Student: A tryptophan sits on a helix at this binding site. The target is a response regulator with a CheY-like receiver domain and a winged-helix DNA-binding domain.

The target sequence used here is: MATILIIDDSPTDVRVFTTLLERAGHQVVAVSSAEEGIERVRTDMPNLVIMDVIMPGMNGFQATRTLTRDPKTQNVPIVMITTKSMETDRVWGLRQGARAFITKPVNEKELLACINELLPSEK

The starting minibinder, 74 residues long, is: GLEDLSDKELVKVVGKEAIETAKKVSPEIGIAAYEMVVRLEKSGMSDESKADFLLMRISFLEEVLKEQEERENQ

How do they meet?

Tutor: All the structures and binding effects we discuss are predictions, and none is measured. That tryptophan is the target's Trp92. The binder surrounds it with Asp7 and Leu10 from helix 1, and Glu48, Ala51, Asp52 and Leu55 from helix 3. Those acidic side chains also form salt bridges with the target's Arg65, Arg69 and Arg95. Each mutant is made from, and compared with, the best design so far, which we call the parent sequence.

Student: What happens with binder glutamate 17 to asparagine and leucine 55 to arginine?

Tutor: Predicted affinity is much lower. In the parent sequence, Glu17 on helix 1 touches the target's Met86 and hydrogen-bonds to Thr88, while Leu55 lies against the target's Phe61, Thr88 and Trp92. The mutant cannot be placed reliably. A charge among those aromatic rings may be costly, but either substitution could be responsible.

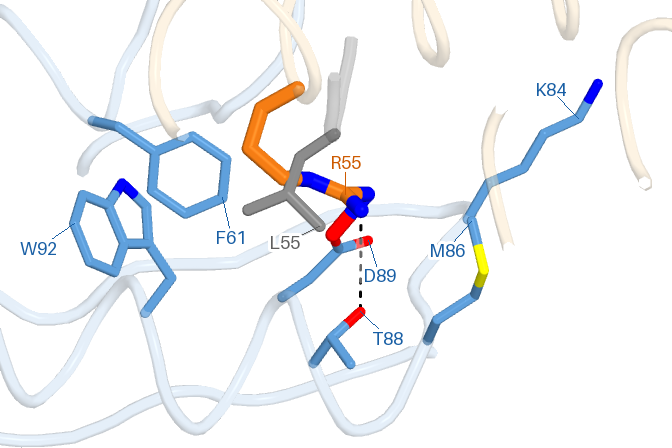
Leucine 55 to arginine, with the old side chain gray, the new one orange, and target residues including Phe61, Thr88 and Trp92 blue. Only one of the repeated predictions is pictured each time, with dashes for its possible hydrogen bonds; a bond that most other predictions lack is treated as absent in the text.

Student: And isoleucine 58 to serine?

Tutor: That gives far lower predicted affinity. Ile58, on helix 3, only grazes the target's Met86, yet with serine there is no dependable model of the complex. So faint a contact does not explain the loss.

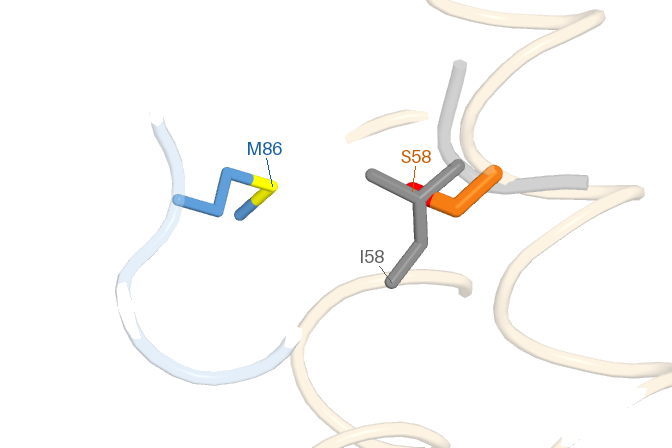
Isoleucine 58 to serine, shown with the target's Met86.

Student: What about valine 14 to glutamine with leucine 55 to threonine?

Tutor: Predicted affinity is much lower, and the binding arrangement is uncertain. Val14 and Leu55 originally meet the target's Thr88 from different helices. Both replacements are more polar, which may weaken that shared packing.

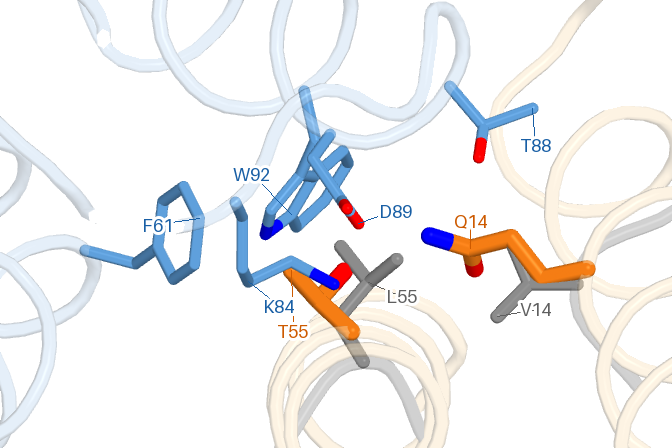
Leucine 55 to threonine and valine 14 to glutamine, with the target's Phe61, Thr88 and Trp92.

Student: How do methionine 56 to lysine and serine 59 to aspartate fare?

Tutor: The pair has far lower predicted affinity. On helix 3, Met56 rests against the target's Ile54 and Asn59, whereas lysine hydrogen-bonds to the backbone of its Gly57. Binder position 59 trades a hydrogen bond with the target's Lys84 for a salt bridge. Binder Val13 gains contact with the target's Thr88, but Leu55 loses it, and Trp92 loses Asp7's packing and Asp52's hydrogen bond. The new polar contacts apparently cannot compensate.

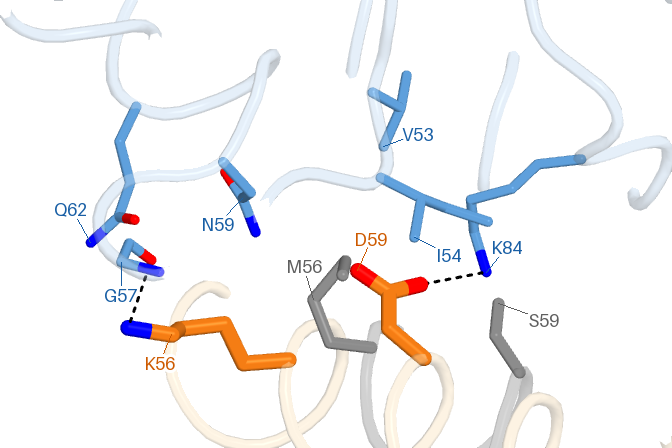
Methionine 56 to lysine and serine 59 to aspartate, with the target's Ile54, Gly57, Asn59 and Lys84.

Student: Suppose we take leucine 2 to tyrosine and aspartate 52 to glutamate.

Tutor: Predicted affinity is lower. In the binder's opening loop, Tyr2 keeps leucine's contacts with the target's Glu87 and Thr88. Glu52 preserves the salt bridge to the target's Arg65 and the hydrogen bond to Trp92, adding packing against Phe61 and Trp92. The contacts look richer, so they leave the decline unexplained.

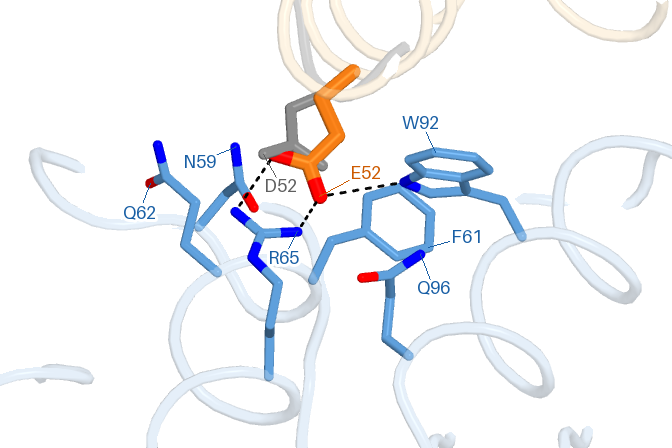
Aspartate 52 to glutamate, with the target's Phe61, Arg65 and Trp92.

Student: What if aspartate 52 to glutamate comes with leucine 10 to lysine?

Tutor: Then predicted affinity is much lower, with no trustworthy placement of the binder. Leu10 and Asp52 both contact the target's Trp92 in the parent sequence. Lysine may cover that ring less well than leucine, though its effect is not isolated.

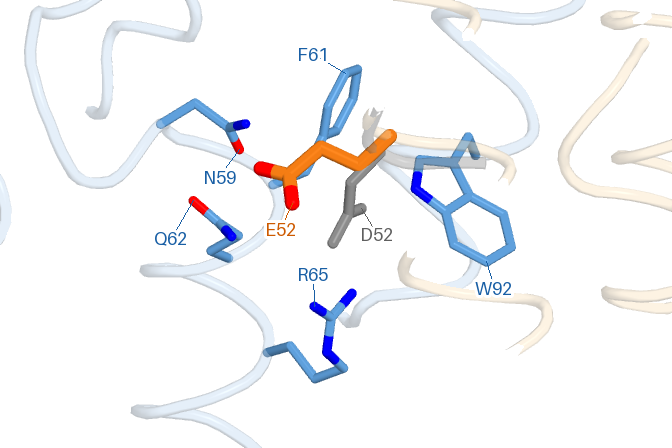
Aspartate 52 to glutamate, laid onto the earlier design's pose, with the target's Phe61, Arg65 and Trp92.

Student: And leucine 10 to valine plus leucine 55 to tryptophan?

Tutor: This mutant's predicted affinity is far lower, and its contacts cannot be assigned with confidence. Both leucines lie against the target's Trp92. One replacement is shorter and the other much bulkier, suggesting that shape matters here as well as hydrophobicity.

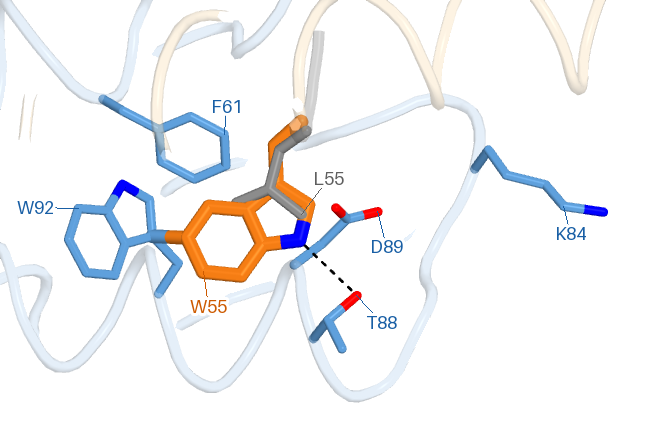
Leucine 55 to tryptophan, with the target's Phe61, Thr88 and Trp92.

Student: What comes of glutamate 3 to alanine and leucine 55 to tyrosine?

Tutor: Much lower predicted affinity. Ala3 removes a negative charge near the target's Glu87 and keeps the backbone hydrogen bond to Arg95. Tyr55 still meets the target's Phe61 and Trp92 and hydrogen-bonds to Asp89, but leaves Thr88. Binder Met56 also loses the target's Ile54, and Ser59 its bond to Lys84. The larger ring may be displacing its neighbours.

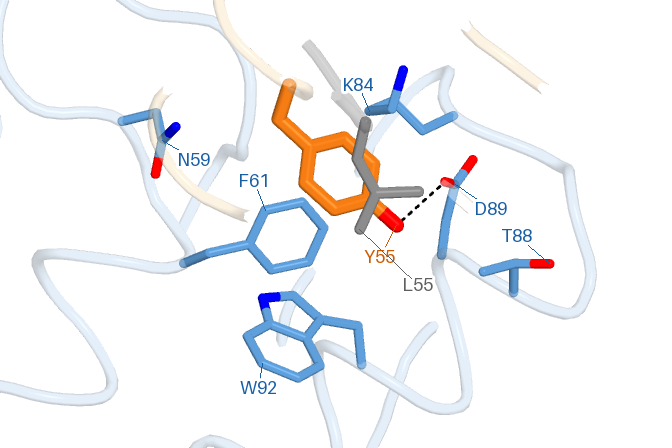
Leucine 55 to tyrosine, with the target's Phe61, Lys84, Asp89 and Trp92.

Student: How about glutamate 48 to leucine with methionine 56 to asparagine?

Tutor: Predicted affinity is far lower, and no convincing bound arrangement emerges. Leucine cannot reproduce Glu48's salt bridges to the target's Arg65 and Arg69, and asparagine offers less nonpolar surface than methionine to its Ile54 and Asn59. Either loss could matter.

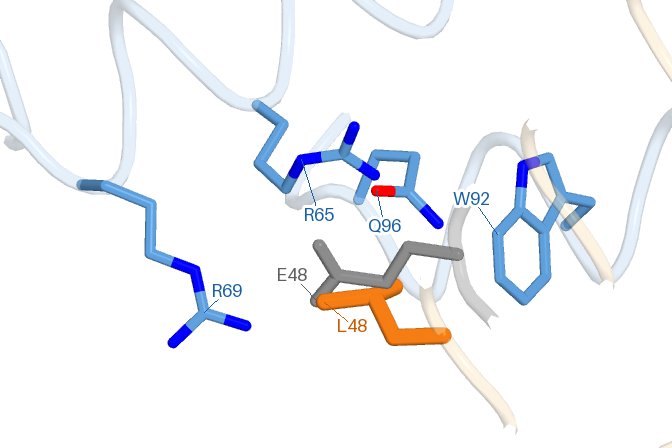
Glutamate 48 to leucine, with the target's Arg65, Arg69 and Trp92.

Student: What do threonine 21 to isoleucine and serine 59 to aspartate do?

Tutor: They leave predicted affinity much lower. Position 21, on helix 1, makes no consistent contact before or after. Asp59 touches the target's Ile54, but lacks serine's hydrogen bond to Lys84 and sits near the target's Asp89. Repulsion may contribute, though the earlier Asp59 mutant fares badly with a salt bridge instead.

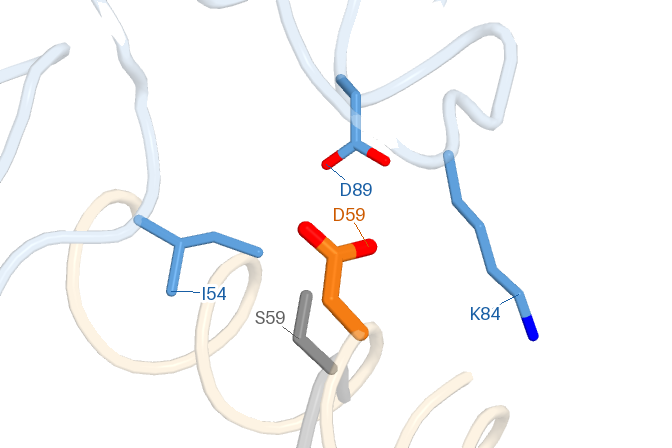
Serine 59 to aspartate, with the target's Ile54, Lys84 and Asp89.

Student: And threonine 21 to isoleucine with glutamate 62 to tryptophan?

Tutor: Predicted affinity is higher, and both substitutions enter the parent sequence. Ile21 now reaches the target's Met86, a suitable nonpolar partner, and binder Leu2 gains the target's Val91. On helix 3, Glu62 only brushes Met86, and Trp62 has no lasting contact. The new packing may help, but neither substitution can take sole credit.

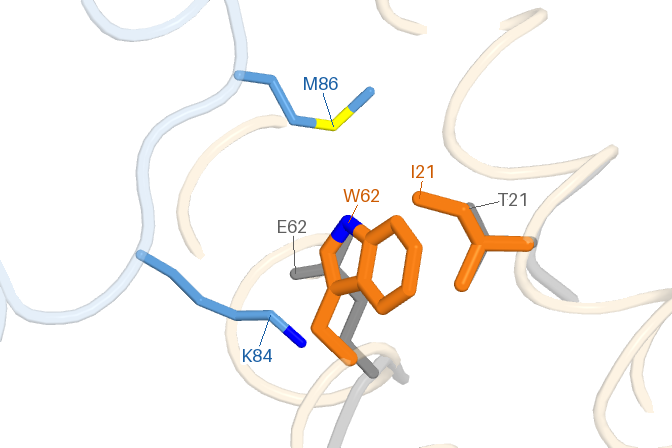
Glutamate 62 to tryptophan and threonine 21 to isoleucine, with the target's Lys84 and Met86.

Student: From there, what about glutamate 48 to glutamine and tryptophan 62 to lysine?

Tutor: Predicted affinity comes out far lower. Gln48 still lies against the target's Arg65 and Trp92, but a hydrogen bond to Arg69 replaces the salt bridges. Lys62 gains a hydrogen bond to the target's Ser85. As with Leu48, losing the negative charge is a plausible cause, though neither comes alone.

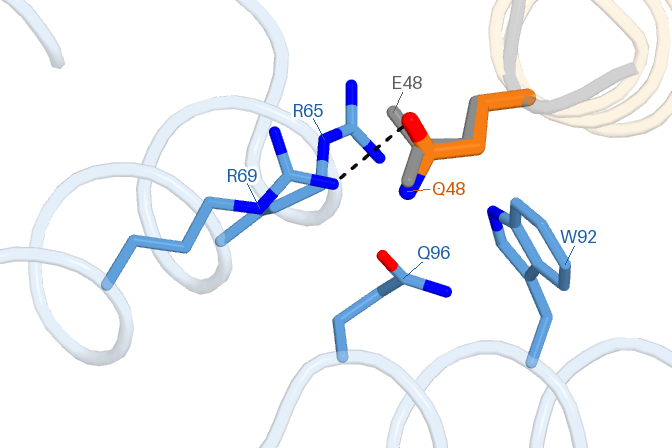
Glutamate 48 to glutamine, with the target's Arg65, Arg69 and Trp92.

Student: What follows from glutamate 17 to tryptophan and isoleucine 21 to glutamine?

Tutor: A much lower predicted affinity. Trp17 keeps contact with the target's Met86 but loses the packing and hydrogen bond at Thr88, and Gln21 no longer holds Met86. Binder Met56 gains the target's Phe61, which seems insufficient to offset helix 1's losses.

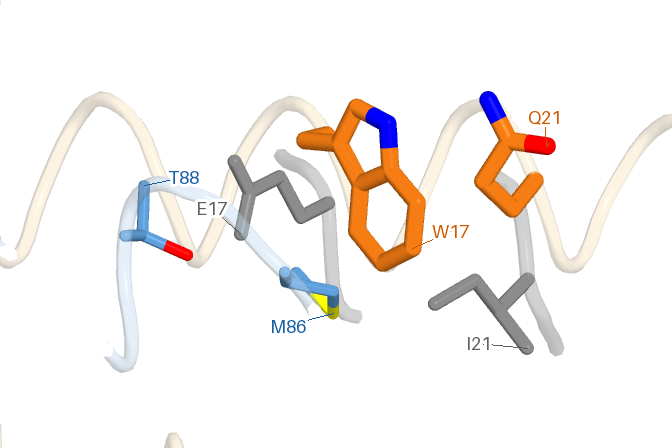
Glutamate 17 to tryptophan and isoleucine 21 to glutamine, with the target's Met86 and Thr88.

Student: And isoleucine 21 to leucine alone?

Tutor: Predicted affinity is lower. Leucine loses steady contact with the target's Met86, although binder Ile58 gains the target's Lys84 and binder Ser59 its Ile54. Leucine and isoleucine are isomers, so the branching pattern probably matters.

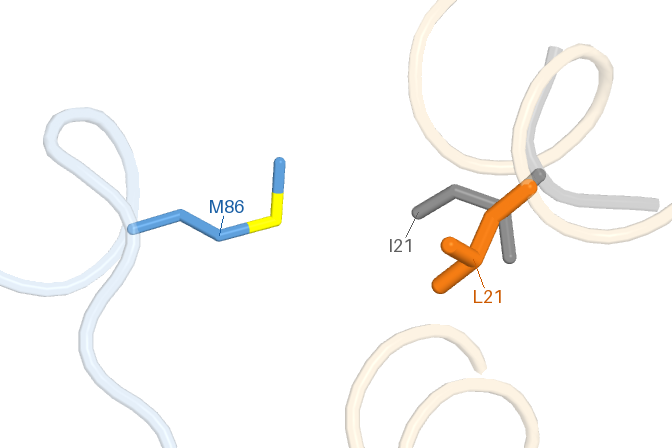
Isoleucine 21 to leucine, with the target's Met86.

Student: How does methionine 56 to isoleucine fare?

Tutor: It gives higher predicted affinity and joins the parent sequence. Ile56 keeps the target's Asn59 but lets go of Ile54. Meanwhile binder Asp52 gains packing against the target's Phe61, and binder Glu63 hydrogen-bonds to Thr83. A compact nonpolar side chain may let helix 3 settle better.

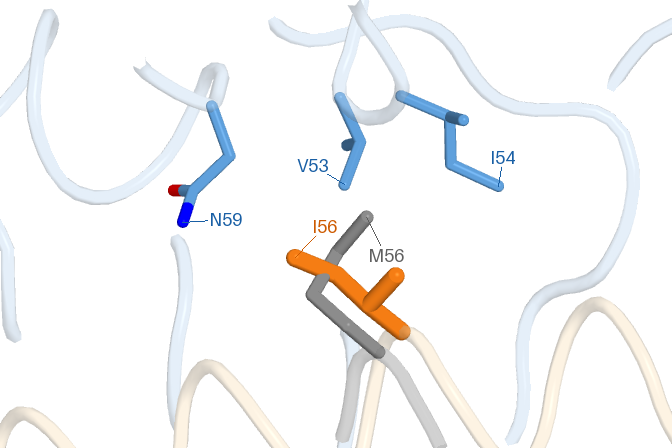
Methionine 56 to isoleucine, with the target's Val53, Ile54 and Asn59.

Student: What about aspartate 52 to tyrosine and isoleucine 58 to arginine?

Tutor: Predicted affinity is much lower. Tyr52 lies against the target's Phe61, Gln62 and Trp92 and hydrogen-bonds to Gln96, but gives up the Arg65 salt bridge and Trp92 hydrogen bond. Arg58 engages the target's Met86, Thr88 and Asp89, well beyond isoleucine's glancing contact. Elsewhere, binder Glu3, Leu55 and Glu63 lose contacts with Arg95, Thr88 and Thr83, respectively. The larger side chains may disturb the wider fit.

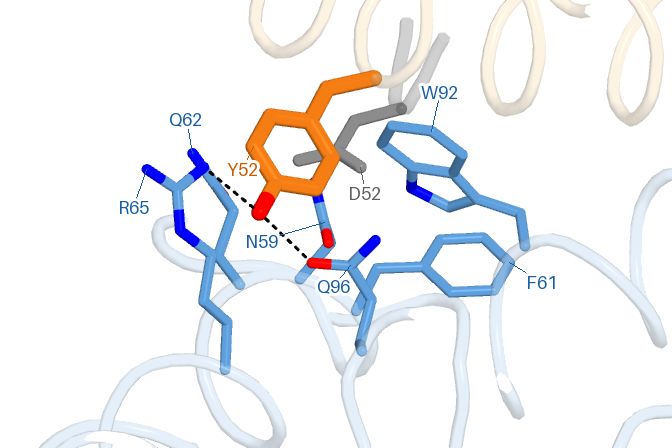
Aspartate 52 to tyrosine, with the target's Phe61, Arg65, Trp92 and Gln96.

Student: And leucine 2 to glutamine?

Tutor: That substitution alone makes predicted affinity far lower. Leu2 lies across the target's Glu87, Thr88 and Val91. Glutamine retains only the Glu87 packing and hydrogen-bonds to Thr88's backbone. Nonpolar coverage seems worth more here than that bond.

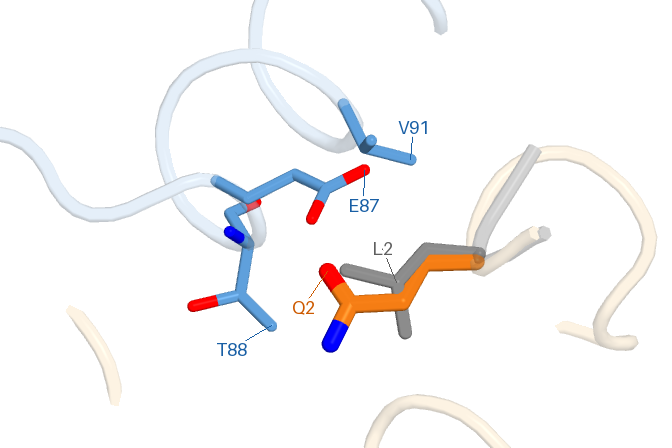
Leucine 2 to glutamine, with the target's Glu87, Thr88 and Val91.

Student: What happens with leucine 2 to aspartate and leucine 10 to valine?

Tutor: Predicted affinity is again far lower, and the binder's position is unresolved. Aspartate would replace leucine's packing with a negative charge near the target's Glu87, while valine may fall short of Trp92. Both explanations are inferred from the parent's contacts.

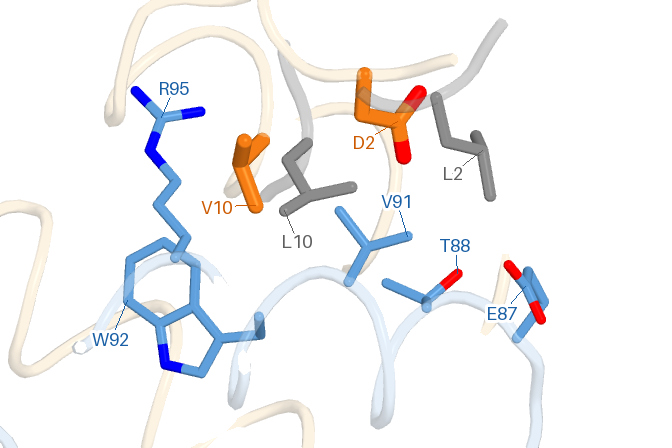
Leucine 10 to valine and leucine 2 to aspartate, with the target's Glu87, Val91 and Trp92.

Student: And valine 14 to isoleucine with isoleucine 58 to serine?

Tutor: Predicted affinity is higher, so both are kept. Ile14, like valine, meets the target's Thr88. Ser58 exchanges a faint contact with the target's Met86 for packing against Lys84. That lysine also gains packing from binder Ser59 and a salt bridge from Glu17, although Glu17 now sits near the target's Asp89. Ser58 alone is strongly unfavorable in the starting design, so either its effect depends on its surroundings or Ile14 outweighs it.

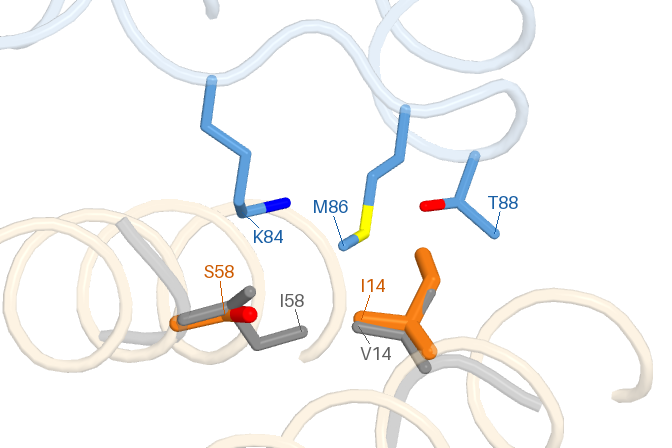
Valine 14 to isoleucine and isoleucine 58 to serine, with the target's Lys84, Met86 and Thr88.

Student: Which design is best overall?

Tutor: This last mutant, with a confidently modelled interface and much higher predicted affinity than the start. It carries valine 14 to isoleucine, threonine 21 to isoleucine, methionine 56 to isoleucine, isoleucine 58 to serine and glutamate 62 to tryptophan.

Its sequence is: GLEDLSDKELVKVIGKEAIEIAKKVSPEIGIAAYEMVVRLEKSGMSDESKADFLLIRSSFLWEVLKEQEERENQ

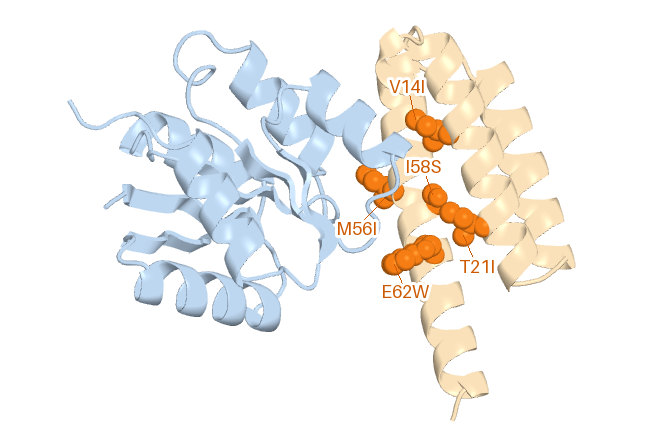
The final complex, with the target pale blue, the binder pale orange, and side chains that differ from the start as orange spheres.

Student: So what does this target want from a binder?

Tutor: The predictions favor closely fitted nonpolar side chains bordered by acidic ones. Binder Leu10 and Leu55 cover the target's Trp92, with Leu55 also against Phe61, while binder Leu2 covers Thr88 and Val91. Isoleucines at binder positions 14, 21 and 56 meet the target's Thr88, Met86 and Asn59, respectively. Binder Asp7 pairs with the target's Arg95, Glu48 with Arg65 and Arg69, and Asp52 with Arg65 while hydrogen-bonding to Trp92. Binder Glu17 and the small serines at 58 and 59 surround the target's Lys84.

The predictions disfavor glutamine at binder position 2 and leucine in place of Ile21. With less certainty, because those substitutions come in pairs, they also argue against replacing Leu10 or Leu55, removing the charge at 17, 48 or 52, or putting aspartate at 59. In these models, a new hydrogen bond or salt bridge tends not to pay when it costs the existing fit around the target's Thr88 and Trp92.